Designing an antibody Fv against the ankyrin repeat protein RF_1087

Let me begin with a glutamate. It sat in a loop just past a helix of our target, the putative ankyrin repeat protein RF_1087 from Rickettsia felis, and both chains of the starting antibody reached it. Every structure and outcome I describe was computed rather than measured, so real binding may differ.

The target sequence: MKRIIKKDQSSVINYINDQKLLHLAIRAGYKNIVEYLLKKGANPNIQNNNGETTLHFAAMNGCVRTIECLIKSGAIIDSFDKFERTPLELAINSGNTDAVKLFLQYEATIGNTLNQYLNILVKN

The starting Fv: VH: QVQLVQSGAEVKKPGSSVKVSCKASGGSFSDYYAHWVRQAPGQGLEWIGRIVTILDTTNYNQKFKGRATITADKSTSTAYMELSSLRSEDTAVYYCARPVYEYGGAFPYWGQGTLVTVSS VL: QIQLTQSPSSLSASVGDRVTITCSASSSSYRFYWYQQKPGKAPKAWIYYVSKLMSGVPSRFSGSGSGTDYTLTISSLQPEDFATYYCQQLYPQQFTFGGGTKVEIK

The two are predicted to dock like this:
Amino acid sequence: MKRIIKKDQSSVINYINDQKLLHLAIRAGYKNIVEYLLKKGANPNIQNNNGETTLHFAAMNGCVRTIECLIKSGAIIDSFDKFERTPLELAINSGNTDAVKLFLQYEATIGNTLNQYLNILVKN
Amino acid sequence: QVQLVQSGAEVKKPGSSVKVSCKASGGSFSDYYAHWVRQAPGQGLEWIGRIVTILDTTNYNQKFKGRATITADKSTSTAYMELSSLRSEDTAVYYCARPVYEYGGAFPYWGQGTLVTVSS
Amino acid sequence: QIQLTQSPSSLSASVGDRVTITCSASSSSYRFYWYQQKPGKAPKAWIYYVSKLMSGVPSRFSGSGSGTDYTLTISSLQPEDFATYYCQQLYPQQFTFGGGTKVEIK
Repeated sequence: MKRIIKKDQSSVINYINDQKLLHLAIRAGYKNIVEYLLKKGANPNIQNNNGETTLHFAAMNGCVRTIECLIKSGAIIDSFDKFERTPLELAINSGNTDAVKLFLQYEATIGNTLNQYLNILVKN
Repeated sequence: QVQLVQSGAEVKKPGSSVKVSCKASGGSFSDYYAHWVRQAPGQGLEWIGRIVTILDTTNYNQKFKGRATITADKSTSTAYMELSSLRSEDTAVYYCARPVYEYGGAFPYWGQGTLVTVSS
Repeated sequence: QIQLTQSPSSLSASVGDRVTITCSASSSSYRFYWYQQKPGKAPKAWIYYVSKLMSGVPSRFSGSGSGTDYTLTISSLQPEDFATYYCQQLYPQQFTFGGGTKVEIK
């Protein structure tokens, strides 16, 4: 029996990941497209040329709905980009207080250098 | 060097409550998360719940929801766990645990344990 | 709610044996840990993030796995390795321990 290659599904998933469509959808704020891509098997851990994942971008945007959707879809909370920044660090540096609180609820790793900034940001 | 020191053993009657404390000191550790785990005699580890101390938000194992209350005093680095409506099945060693920054999520440091005995 | 099924519940092995302990999760997560506990002592963190050894853990220990299936392996069992081993998984806001595997040395 000749093996049938299911080109359509595998090709679509590969194209989504290769073109970083999830990064584009998050940057554009298209929440419904983000959910659709994740349901189609988009990899939330694909890194761009700076080593940034979709969770890094969502942290900079501060959209907690997108952040939680990514985490529940398997996004690595403590991923490092090429500048050794985590999504939590980007949320802190961007002043996105609600995103910071969400990352803490998912037990994001807190580095010693961020401790004092975190206390100020969350309490004020 | 991180140290987690718990309050002493307690003997309680059924229907009462117990409040166990856990004071953290020394070393590099996360002040933001405190966990409670228990172990009945001859049994496995059972997660009770945790607090995100800076947010004062808690999550509980469904088994203990409604009976367990976890609080923290950030000024003293002390976490507390109170268990109400005690039964003989609540006889266990109660541990506090906190993650260390370098090992994200893991509990490298545990308190010495607090034996709570529930008997008539 | 996450469930962890740990197997076997107990085993006996000789010094020098290769020992494998398995843990199956109902949902996947990379935040997966192993703990060693000796009688009368608090648990010790042993392996974190699936495969990374805690400081001081002998190299005969290793962890592996992905998705829902994880293993702890002792390549050459030593007398000091008799203990109960627990797997643990963090899935968003849920912390779950396996039932434990008691390792007895003949």

Numbering is sequential along each chain. Binder residues carry VH or VL, and all others belong to the target. Each variant was compared with the parent, meaning the best design up to that point.

First I flagged VH Y32L with VL R31Y as probably looser than the parent, going by the prediction. In CDR-H1, VH Tyr32 had lain against Ile110, Asn115, Leu118 and Asn119, hydrogen bonding to both asparagines; leucine only grazed Ile110 and Asn115. In CDR-L1, VL Arg31 had bonded to the backbone of Tyr106 and our glutamate, Glu107, whereas tyrosine turned to the backbone of Ala75 and Ile77. Either replacement could have been responsible, and neither was kept.

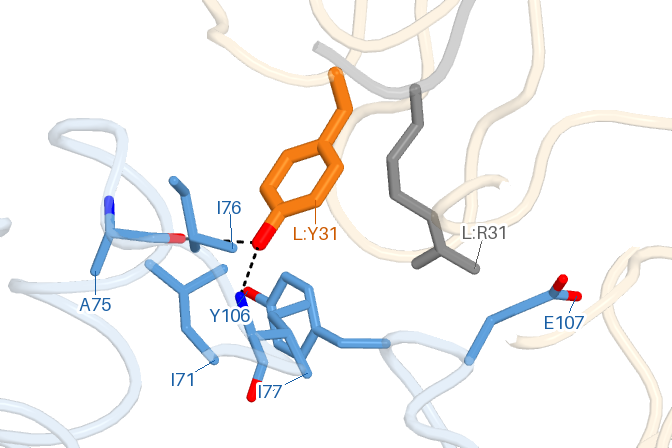
VL R31Y, with the old side chain gray, the new one orange, and target residues including Ala75, Ile77, Tyr106 and Glu107 blue. Here and below, any dashes link polar atoms that lie close in one sampled model; a bond that most other predictions lack is treated as absent in the text.

Once VH Y32I and Y33V were made, the binder was predicted to hold the target far more loosely. VH Tyr33 had touched Leu104, Glu107 and Ile110 and bonded to the backbone of Leu104 and Ala108. The variant could not be placed reliably, so I could only infer that two small aliphatic side chains were poor substitutes for rings bearing hydroxyls. The parent stayed.

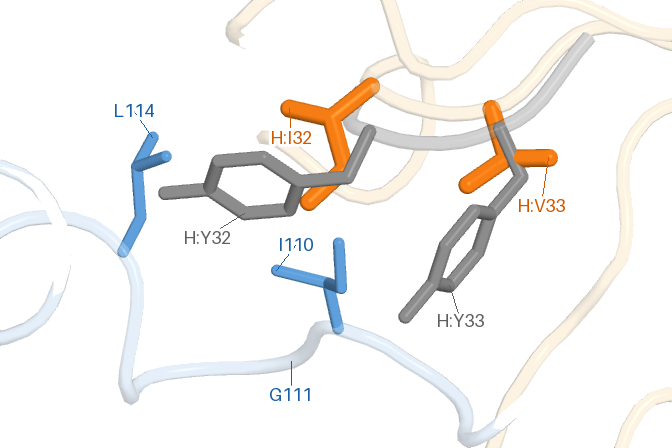
VH Y32I and Y33V near Ile110, Gly111 and Leu114, with the old binder laid onto the new pose.

The bottom line on VH Y32L with VH H35K was that predicted binding hardly moved. Leucine retained only Ile110, while lysine turned the histidine's hydrogen bond to Glu107 into a salt bridge. Perhaps the charge pair offset the missing ring, but the variant was not carried forward.

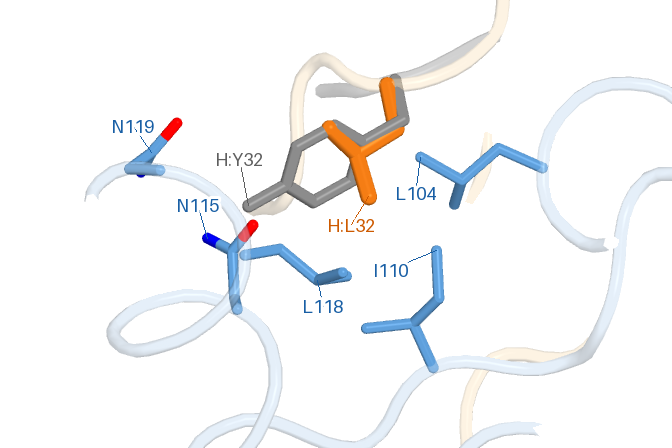
VH Y32L among Ile110, Asn115, Leu118 and Asn119.

I'd call VH G105Q with VL P92L a predicted winner. In CDR-H3, the glycine had made no lasting contact, while glutamine rested on Glu107 and bonded to its backbone. In CDR-L3, proline had touched only Tyr106, while leucine also reached Ile71 and Lys72. Both longer side chains plausibly filled unused space, and this became the parent.

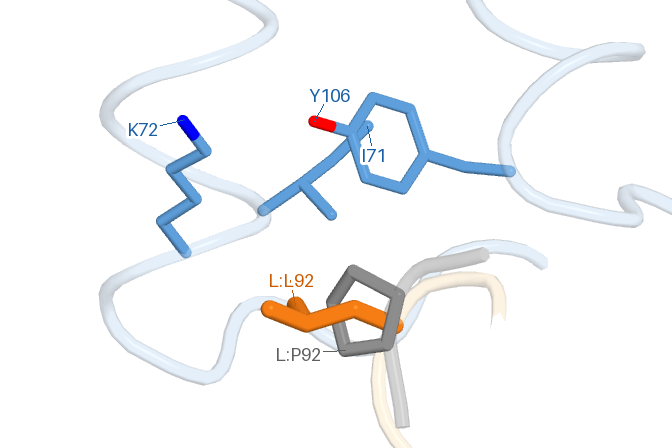
VL P92L beside Ile71, Lys72 and Tyr106.

VH L55W and N59Y, when placed in the parent's CDR-H2, shifted computed binding unfavorably. Tryptophan kept the leucine's contacts with Lys101, Leu104 and Val122 and added Val100. But tyrosine gave up the asparagine's hydrogen bond to Glu107, and VH Gln105 lost its backbone bond there. Extra bulk apparently did not repay those losses, and the pair was dropped.

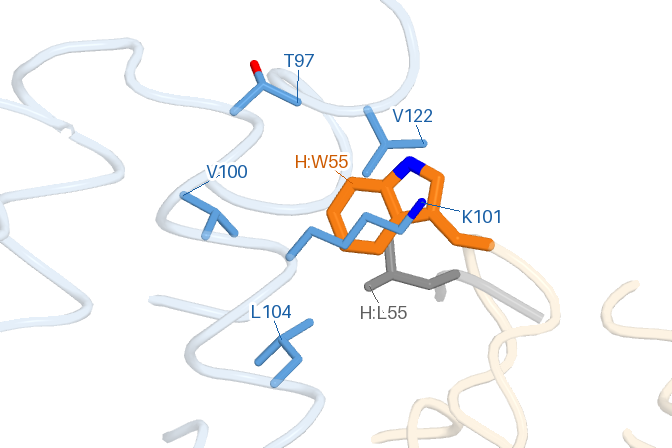
VH L55W beside Val100, Lys101, Leu104 and Val122.

My summary for VH Y32L, R50N and Y101L with VL R31W was a large predicted setback. They removed the VH Arg50 salt bridge to Glu107, the arginine that bonded the nearby backbone, and two tyrosines that lay on Ile110. No trustworthy complex emerged to show which loss mattered, and the parent stood.

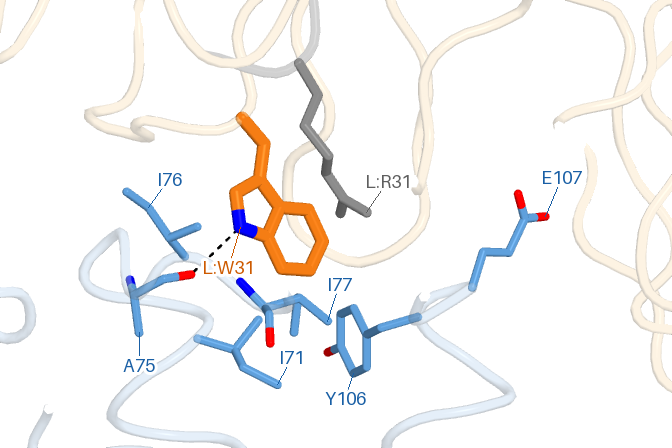
VL R31W with Ile76, Ile77, Tyr106 and Glu107.

I flagged VH S28T and F29Q with VL Q93M and F95R as probably tighter in the model. VH Thr28 lost the serine's faint touch on Asn112, while VH Gln29 settled against that residue, which phenylalanine had only brushed. VL Met93 covered Gln105 and Tyr106 as glutamine had. VL Arg95 replaced a ring lying on Glu107 with a salt bridge, as VH Arg50 lost its own. A cation suits a carboxylate, though this variant alone could not assign the credit. All four went forward.

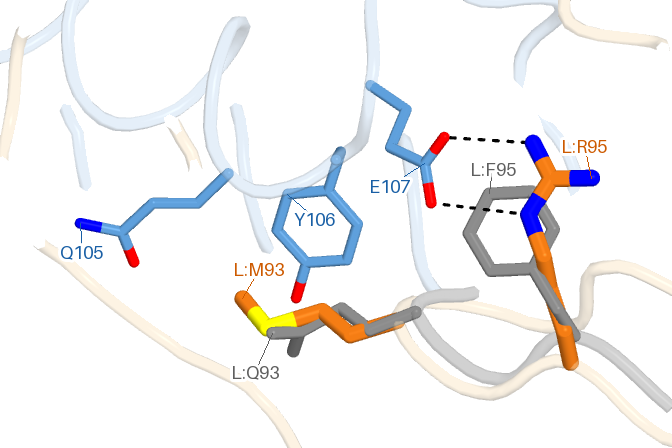
VL Q93M and F95R beside Gln105, Tyr106 and Glu107.

Once VH V100D, Y101E and E102D were made in CDR-H3, the binder was expected to hold the target slightly more tightly. VH Tyr101 had spanned Thr109 through Asn112, while glutamate touched only Thr109, and the two flanking positions made no stable contact before or after. VH Gln105 gained a hydrogen bond to Thr109, and VL Tyr49 lost one to Asp78. The contacts did not really explain the small gain, but this became the parent.

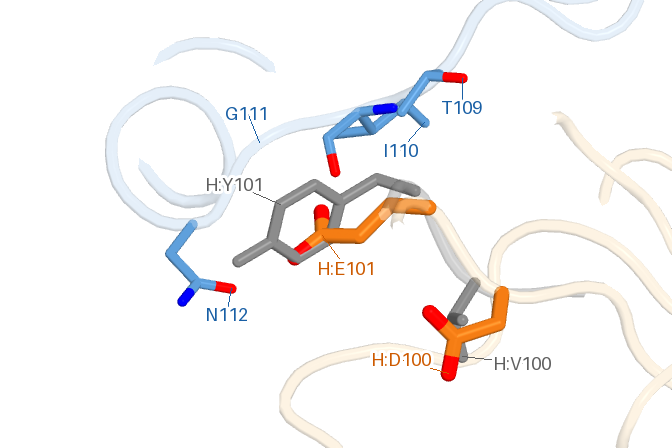
VH Y101E and V100D near Thr109, Ile110, Gly111 and Asn112.

The bottom line on VL Y30W with VL R95Y was much poorer predicted binding. Tryptophan still lay on Ile76 but lost the bond from VL Tyr30 to the Ile77 backbone. VL Tyr95 offered Glu107 a neutral hydrogen bond in place of a salt bridge, and VH His35 let go of that glutamate. Disturbing two polar anchors together was probably costly, and neither replacement survived.

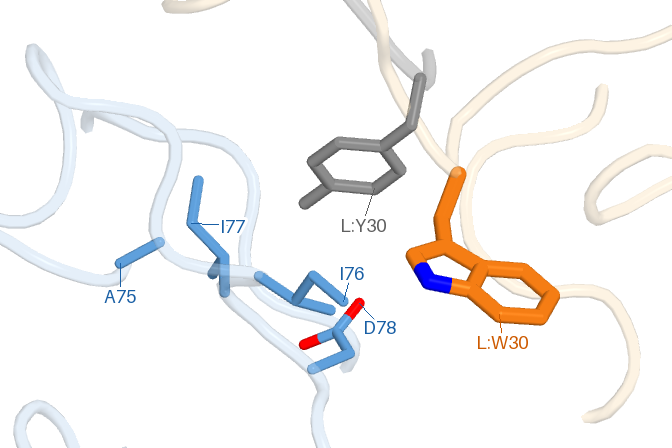
VL Y30W beside Ala75, Ile76, Ile77 and Asp78.

I'd call VH Q105S with VL R95H neutral for modelled binding. Serine traded the glutamine's Thr109 bond for one to Glu107, and histidine both touched and hydrogen bonded Glu107. So the salt bridge seemed dispensable when other polar partners stepped in. The parent remained.

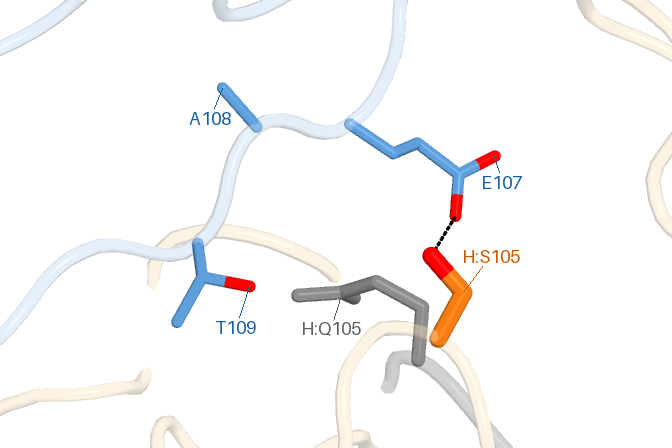
VH Q105S beside Glu107, Ala108 and Thr109.

VH Y32S, V52N and T57Q with VL M93F, when placed in the parent, shifted predicted binding sharply for the worse. Serine removed the ring on Ile110, Asn115 and Leu118, and asparagine put a polar group where valine had met Leu104. The other two positions had bordered Gln105. I suspected lost hydrophobic contact, but the modelled placement was too uncertain to tell, and nothing was kept.

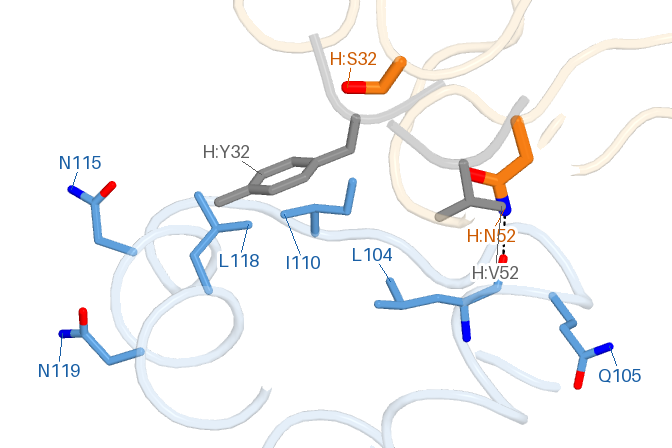
VH Y32S and V52N with Leu104, Ile110, Asn115 and Leu118.

My summary for VH Q29Y, Y33A, L55Q and Q105D was a severe computed setback. Alanine could not supply the backbone bonds of VH Tyr33, glutamine replaced a leucine lying on Lys101 and Leu104, and aspartate risked repelling Glu107. VH Gln29 had been peripheral. With no dependable structure these explanations remained guesses, and the parent held.

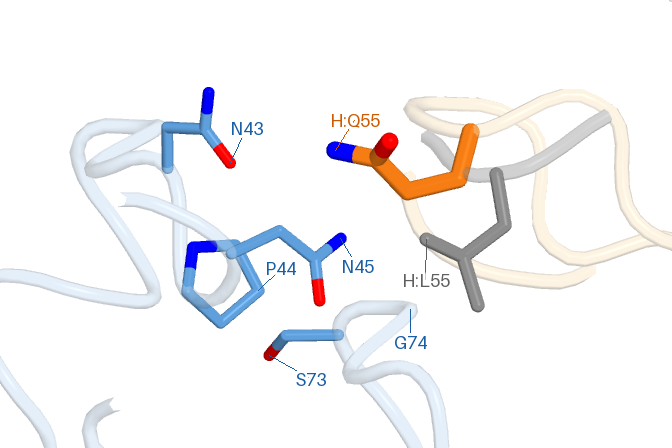
VH L55Q near Asn43, Pro44, Asn45, Ser73 and Gly74, with the old binder laid onto the new pose.

I flagged VH Q29F with VL M93Q as probably indistinguishable from the parent in predicted binding. Phenylalanine leaned on Asn115, which glutamine had only skimmed, and VL Gln93 kept the methionine's partners, Gln105 and Tyr106. Both restored starting residues, suggesting that VL Arg95 had mattered more in the earlier group of four. The parent was unchanged.

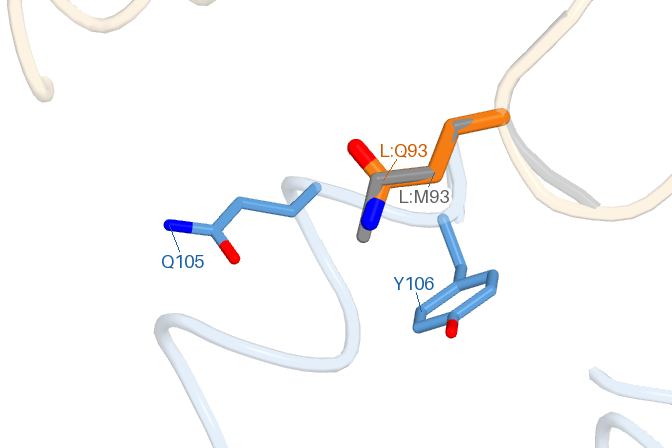
VL M93Q beside Gln105 and Tyr106.

Once VH Y33V and H35N and VL Y30W were made, the binder was expected to hold the target more loosely. Valine touched Glu107 but lost the backbone bonds to Leu104 and Ala108, asparagine lost the histidine's bond to Glu107, and tryptophan left Ile76 and Ile77. VH Tyr32 moved over to Leu104, apparently without making up the difference, and the variant was set aside.

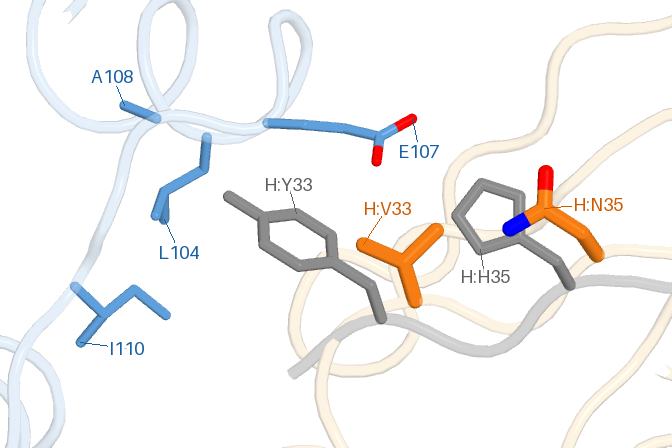
VH Y33V and H35N among Leu104, Glu107, Ala108 and Ile110.

The bottom line on VH E101D and Q105S with VL M93Q and R95F was poorer predicted binding. Aspartate kept Thr109 and added a bond to the Ile110 backbone, and VL Gln93 preserved the old contacts. But serine now scarcely reached Glu107, and phenylalanine merely lay against it. Since that serine had been tolerated alongside VL His95, I inferred that Glu107 missed its polar partners. The parent stayed.

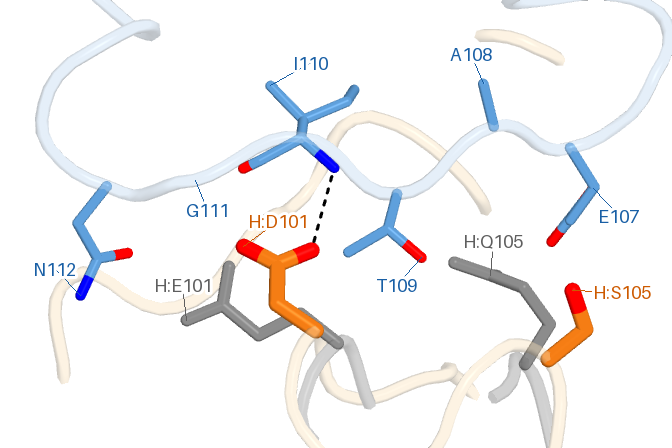
VH E101D and Q105S along the target stretch from Glu107 to Asn112.

The best design overall was therefore the parent that acquired the acidic CDR-H3, and it was predicted to bind far better than the start. It carried VH S28T, F29Q, V100D, Y101E, E102D and G105Q, with VL P92L, Q93M and F95R.

Its sequence: VH: QVQLVQSGAEVKKPGSSVKVSCKASGGTQSDYYAHWVRQAPGQGLEWIGRIVTILDTTNYNQKFKGRATITADKSTSTAYMELSSLRSEDTAVYYCARPDEDYGQAFPYWGQGTLVTVSS VL: QIQLTQSPSSLSASVGDRVTITCSASSSSYRFYWYQQKPGKAPKAWIYYVSKLMSGVPSRFSGSGSGTDYTLTISSLQPEDFATYYCQQLYLMQRTFGGGTKVEIK

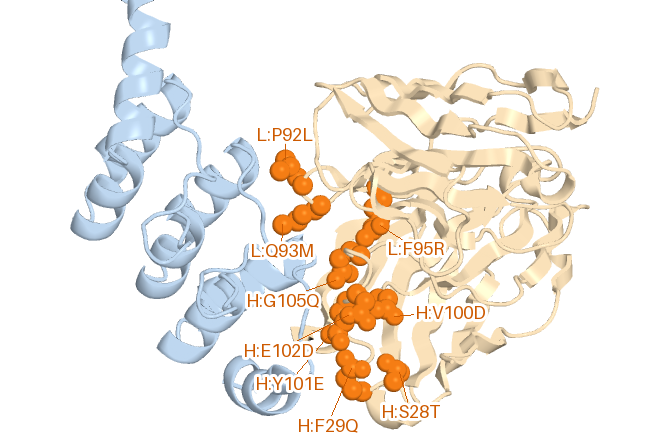
The whole final complex, with the target pale blue, the binder pale orange, and side chains that differ from the start as orange spheres.

So what did this target want? Replacements always came in groups, so my reading of single positions is an inference. The predictions favored surrounding Glu107 with hydrogen bond donors or positive charge: arginine or histidine at VL 95, histidine or perhaps lysine at VH 35, and glutamine at VH 105, where serine was tolerated alongside VL His95. They favored tyrosines at VH 32, VH 33 and VL 30, each able to cover surface and bond to backbone. They also favored aliphatic side chains at VH 52 and VH 55 against Leu104, and leucine at VL 92 toward Ile71, Lys72 and Tyr106. VH 29 and VL 93 were more forgiving. The predictions went against variants that shrank VH Tyr33, replaced VL Arg31 with an aromatic, put tryptophan at VL 30, or exchanged VL Arg95 for phenylalanine or tyrosine.